# Shaping a nanobody against a DUF4406 domain-containing protein

A protein surface that mixes oily side chains with charged ones poses a chemical problem: burying the former is favorable, but stripping water from the latter is costly unless they find new partners. The site on this DUF4406 domain-containing protein was such a surface. All structures and outcomes described here were computed, and none was measured.

Target sequence: MSKTIFISQPMGGLSDEQVLQERTAAISKAKALLGEDVAPLETFFDDFGPAAKPLDYLARSIEFLAKADVAIFAPGWKNARGCRIEHQCAEDYGIPVMEV

Starting nanobody: EVQLVESGGGVVQPGRSLRLSCAASGFTFSDKVMHWVRQAPGKGLEWIGNINKGGSADYNPSLKSLVTISRDDSTNTLYLQMNSLRAEDTAIYYCARPYLSGIIPDNPGEESWYWGKGTLVTVSS

Numbering runs sequentially along each chain and follows no antibody scheme. All mutations were in the binder, and each mutant was compared with the parent, the best design up to that point. The starting nanobody had no reliable placement on the target, so its contacts were unknown.

## p.Leu100Lys/p.Pro105Ile

In CDR3, the binder's third hypervariable loop, a leucine became a charged lysine and a rigid proline became isoleucine. The pair was predicted to weaken binding. Placement remained uncertain, so no contacts explained the loss.

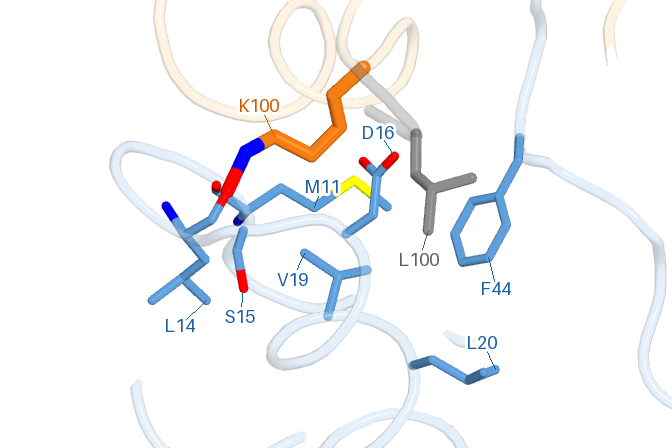
Close-up of p.Leu100Lys, with the old side chain gray, the new one orange, and target residues including Asp16, Val19 and Phe44 blue. In every panel, a dashed line is a polar contact in that particular model; only those that persist from model to model count as bonds in the text.

## p.Ser101Asp/p.Ile103Val

This mutant added a negative charge to CDR3 and shortened a nearby hydrophobic side chain. The modelled interface deteriorated. No dependable binding mode emerged, and neither mutation could be blamed separately.

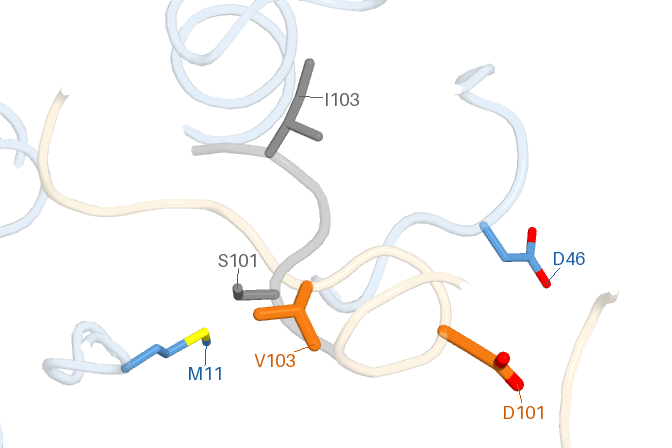
The p.Ser101Asp/p.Ile103Val pair with target Met11 and Asp46, the parent overlaid on the mutant's pose.

## p.Val33His/p.Asp106Met

An imidazole ring replaced a small branched side chain in CDR1, while CDR3 traded an acid for nonpolar methionine. Together they were predicted to impair binding. The geometry was too uncertain to suggest why.

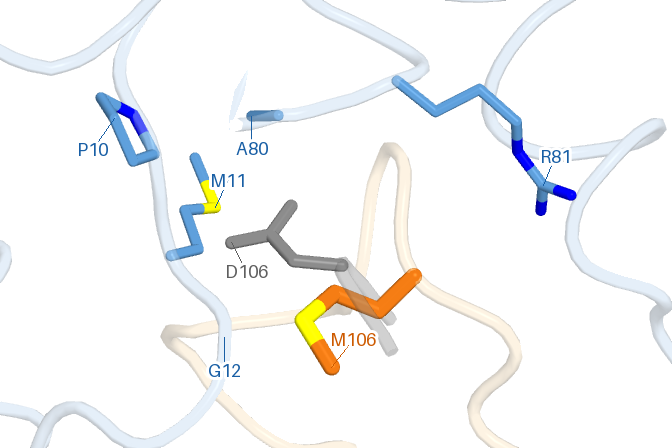
The p.Asp106Met site with target Met11, Ala80 and Arg81.

## p.Arg97His/p.Leu100Lys

Here CDR3 gave up a positive charge at position 97 and acquired one at position 100. Binding was predicted to weaken, again without a settled orientation. Both mutants containing Lys100 had fared worse, but each carried a second mutation.

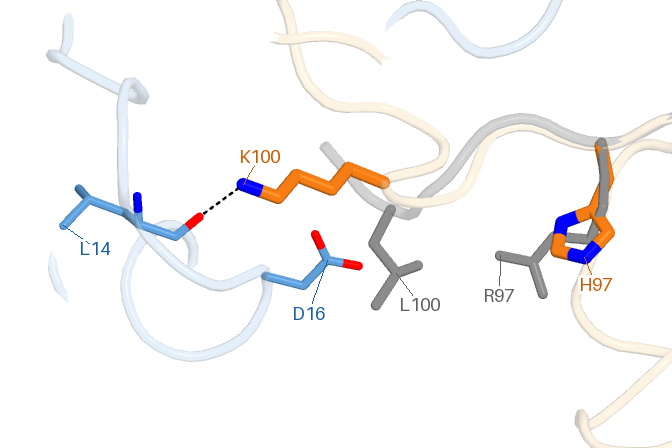
The p.Arg97His/p.Leu100Lys pair with target Leu14 and Asp16, the parent overlaid on the mutant's pose.

## p.Ile103Asp

A single mutation turned a hydrophobic CDR3 residue into a short acid. The modelled interface deteriorated. Although no contacts could be assigned, the result suggested that position 103 preferred a nonpolar side chain to a charged one.

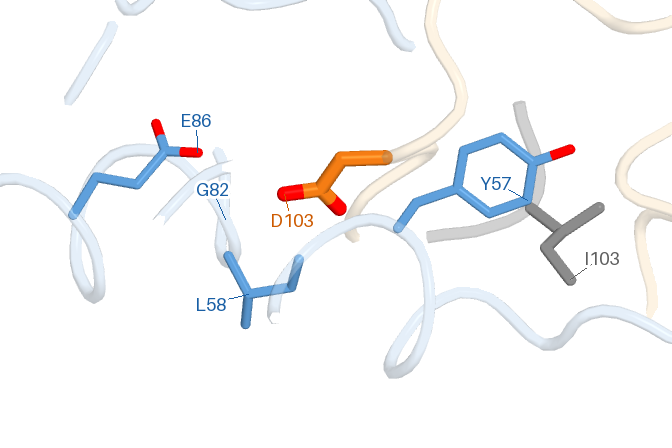
The p.Ile103Asp site with target Tyr57, Leu58 and Glu86, the parent overlaid on the mutant's pose.

## p.Ser101Leu/p.Asp106Leu

Two polar CDR3 residues became leucines. This was predicted to impair binding, and the nanobody still lacked a clear position on the target. Extra hydrophobic surface at these positions was apparently no remedy.

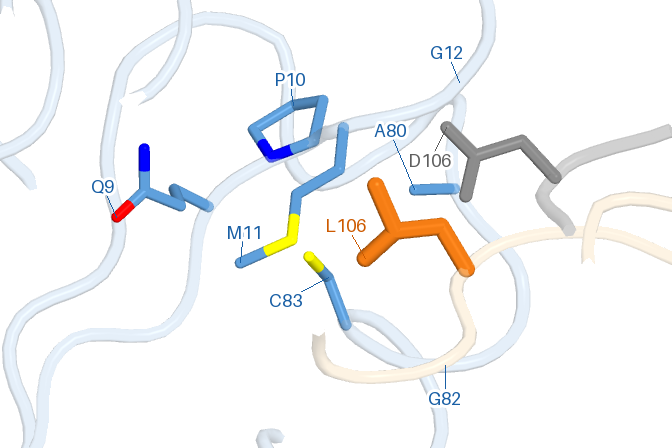
The p.Asp106Leu site with target Pro10, Met11 and Gly82.

## p.Pro105Ser

Serine replaced the CDR3 proline, whose ring restricts backbone rotation. The mutation was predicted to strengthen binding, and the nanobody now adopted a well-defined pose. Binder Ser105 only grazed target Pro54, so direct contact explained little; more plausibly, the loop could now take a shape that suited the site. This mutant became the parent.

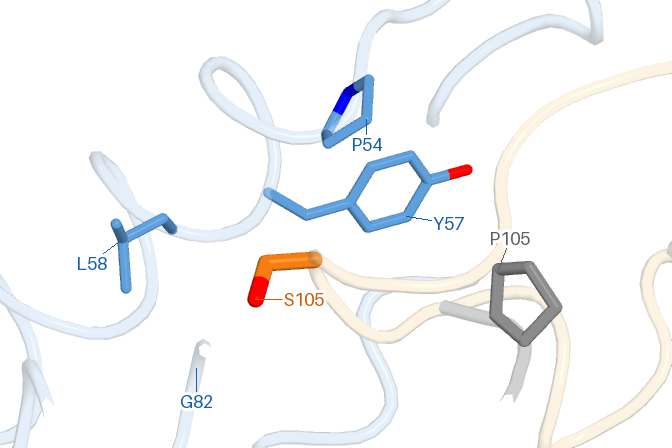
The p.Pro105Ser site with target Pro54, Tyr57 and Leu58, the earlier binder overlaid on the new pose.

## p.Leu100His/p.Asp106Gln

In the parent's CDR3, Leu100 rested against target Asp16, Val19, Leu20 and Phe44, with its backbone hydrogen-bonded to Asp16. Binder Asp106 formed a salt bridge with target Arg81. Substituting histidine and glutamine was predicted to weaken binding greatly, and the defined pose was lost. Disturbed hydrophobic packing, the missing charge pair or both could have been responsible.

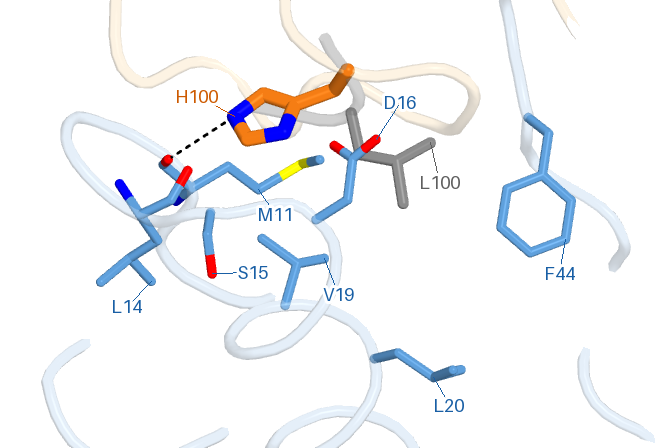
The p.Leu100His site with target Asp16, Val19, Leu20 and Phe44.

## p.His35Gly

Glycine removed the side chain of CDR1 His35, which had hydrogen-bonded to the backbone of target Asp46 and leaned on target Asp47. The modelled interface deteriorated sharply. No trustworthy placement remained, suggesting that the histidine helped anchor this acidic target loop, although glycine might also have loosened the binder's own structure.

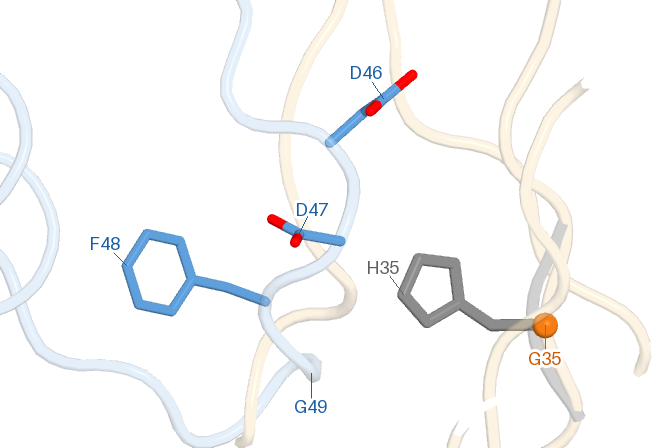
The p.His35Gly site with target Asp46, Asp47 and Phe48, the mutant overlaid on the parent's pose.

## p.Leu100Asn

Binder Leu100, nestled against target Val19, Leu20 and Phe44, became asparagine, similar in size but polar. This alone was predicted to impair binding severely, leaving the orientation unresolved. An amide is costly to dehydrate, and that oily patch probably offered little in return.

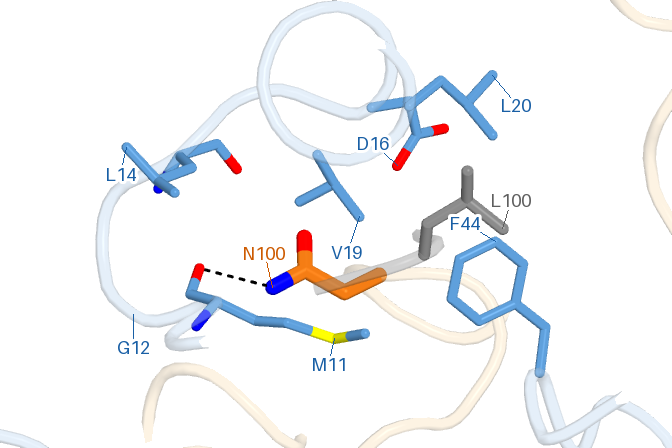
The p.Leu100Asn site with target Val19, Leu20 and Phe44.

## p.Val33Thr/p.Ile104Glu

CDR1 Val33 lay against target Asp46 and Asp47, its backbone hydrogen-bonded to Asp46, while CDR3 Ile104 touched target Met11. With threonine and glutamate in their places, the modelled interface improved greatly.

Binder Thr33 lost the Asp47 contact but kept its hold on target Asp46 and added a hydrogen bond to it. Binder Glu104 met target Pro10 and Met11 and hydrogen-bonded to the latter's backbone. Threonine offers a hydroxyl in a valine-like shape, a plausible match for an aspartate, but either mutation might have driven the gain. Both were carried forward.

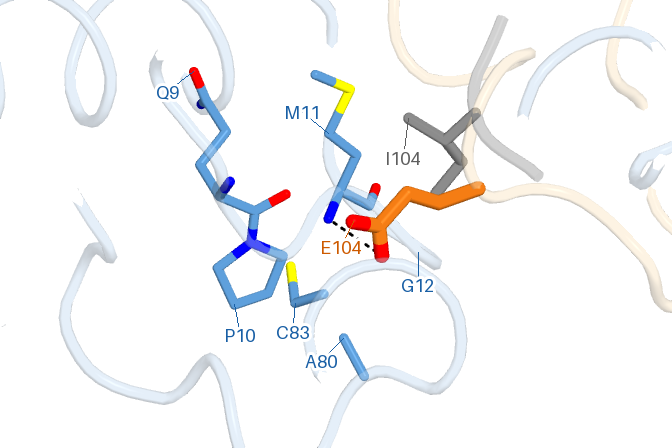
The p.Ile104Glu site with target Pro10, Met11 and Gly12.

## p.Pro98Asn/p.Glu104Gln

Two CDR3 residues became amides: Pro98, which pressed against target Asp46, and Glu104, which engaged target Pro10 and Met11. The combination was predicted to weaken binding. Binder Asn98 merely brushed target Tyr57, and Gln104 retained only packing against target Met11. The lost interactions probably outweighed a new contact between binder Trp47 and target Gly49.

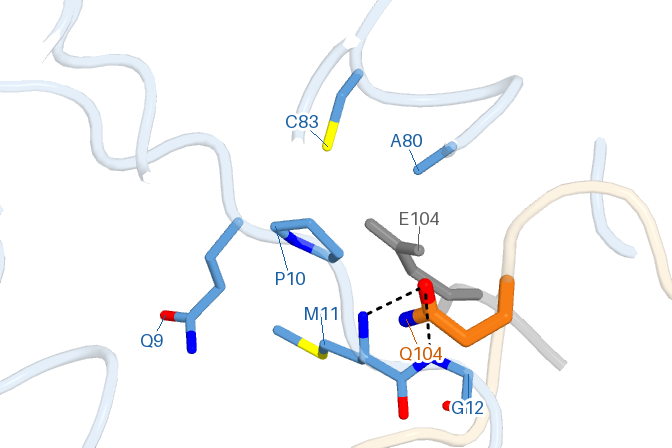
The p.Glu104Gln site with target Pro10, Met11 and Ala80.

## p.Asp31Thr

Threonine replaced CDR1 Asp31, which had made only glancing contact with target Asp46. Predicted binding was essentially unchanged, and the parent was retained. Binder Thr31 had no persistent partner on the target, as would fit a position at the rim of the interface.

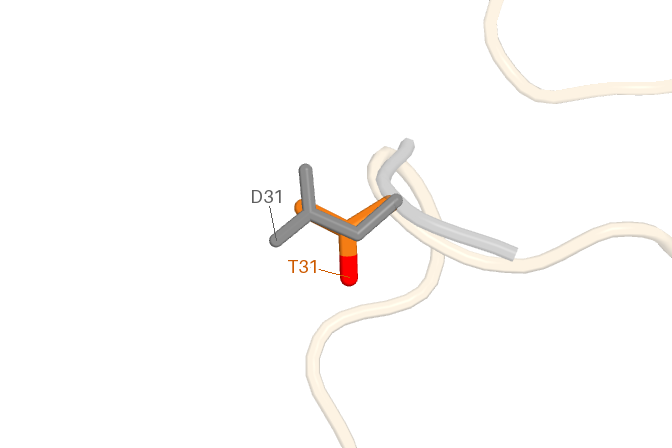
The p.Asp31Thr site, with no target residue near enough to draw.

## p.Ile103Leu/p.Glu104Asn

CDR3 Ile103, in contact with target Met11, Phe45 and Tyr57, became its isomer leucine. Its neighbor Glu104, hydrogen-bonded to the target Met11 backbone, became the shorter, neutral asparagine. The pair was predicted to strengthen binding greatly, and both mutations entered the parent.

Binder Leu103 now lay against target Phe44, Phe45, Asp46 and Tyr57, while Asn104 touched target Met11 without the hydrogen bond. Further along, binder Ser105 reached target Leu58, and binder Asp106 gained hydrogen bonds to target Arg81 and Gly82. Binder Trp47 and Trp113 lost contact with target Pro50 and Phe48, respectively. The loop seemed to have settled into a better fit, though the two mutations' contributions could not be separated.

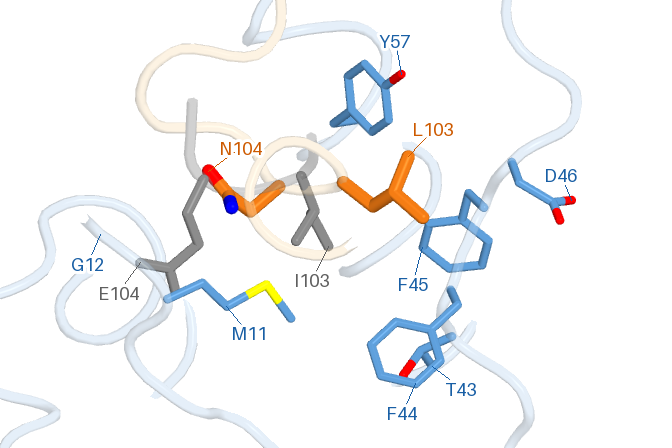
The p.Ile103Leu/p.Glu104Asn pair with target Met11, Phe44, Phe45 and Tyr57.

## p.Pro108Trp

Tryptophan replaced CDR3 Pro108, which sat against Pro54 and Tyr57 of a target helix. The modelled interface deteriorated. Binder Trp108 made no lasting target contact, and the backbone of binder Asp106 lost its hydrogen bond to target Arg81, although binder Trp113 regained target Phe48. The indole was probably too large for the space that proline had filled.

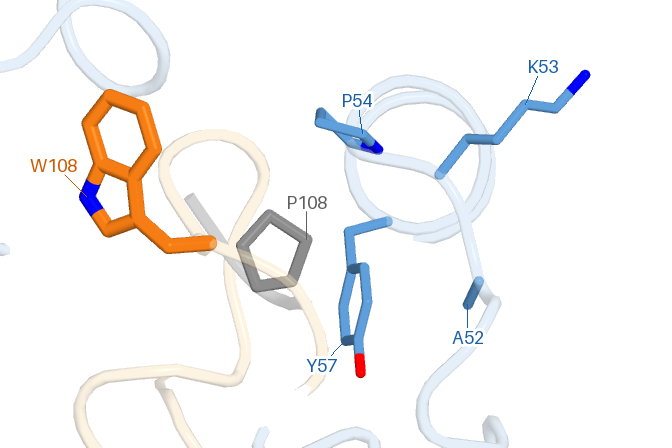
The p.Pro108Trp site with target Lys53, Pro54 and Tyr57.

## p.Leu103Tyr/p.Trp113Tyr

Tyrosines replaced two CDR3 residues: Leu103, lodged among target Phe44, Phe45, Asp46 and Tyr57, and Trp113, which covered target Gly49 and Pro50. This was predicted to impair binding severely.

Binder Tyr103 kept only target Tyr57, whereas Tyr113 preserved its packing and added a hydrogen bond to the target Phe48 backbone. Despite some new packing elsewhere, binder Thr33 and Ser101 lost hydrogen bonds to target Asp46 and Leu14, respectively, and binder Pro108 left target Pro54. The pattern suggested that a bulky ring at 103 displaced the loop, but that mutation was not tested alone.

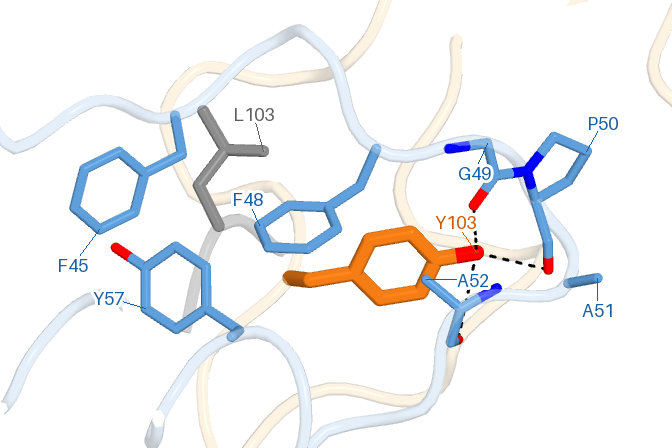
The p.Leu103Tyr site with target Phe45, Phe48 and Tyr57.

## The resulting design

The best design carried p.Val33Thr/p.Ile103Leu/p.Ile104Asn/p.Pro105Ser. It had a confidently modelled interface and was predicted to bind far better than the starting nanobody.

Final sequence: EVQLVESGGGVVQPGRSLRLSCAASGFTFSDKTMHWVRQAPGKGLEWIGNINKGGSADYNPSLKSLVTISRDDSTNTLYLQMNSLRAEDTAIYYCARPYLSGLNSDNPGEESWYWGKGTLVTVSS

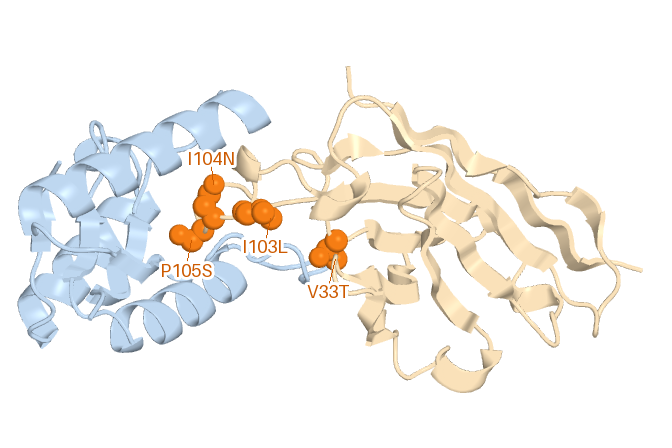
The whole final complex, with the target pale blue, the binder pale orange, and side chains that differ from the start as orange spheres.

## What this target wants from a binder

The predictions favored aliphatic side chains at the heart of CDR3: leucine at 100 against target Val19, Leu20 and Phe44, and leucine at 103 among target Phe44, Phe45 and Tyr57. A compact proline at binder position 108 suited the helix at target Pro54 and Tyr57.

Around that core, they favored polar partners for the target's charged residues. Binder Thr33 and His35 held the target loop at Asp46 and Asp47, while binder Arg97 and Asp106 formed salt bridges with target Asp16 and Arg81, respectively. Serine was preferred to proline at binder position 105, and asparagine served at 104 alongside Leu103.

In the binder, the predictions most clearly disfavored a polar residue at 100, an acid at 103, glycine at 35 and tryptophan at 108. Tyrosine at 103 and removal of the charge at 106 also looked unfavorable, though that evidence came only from paired mutations.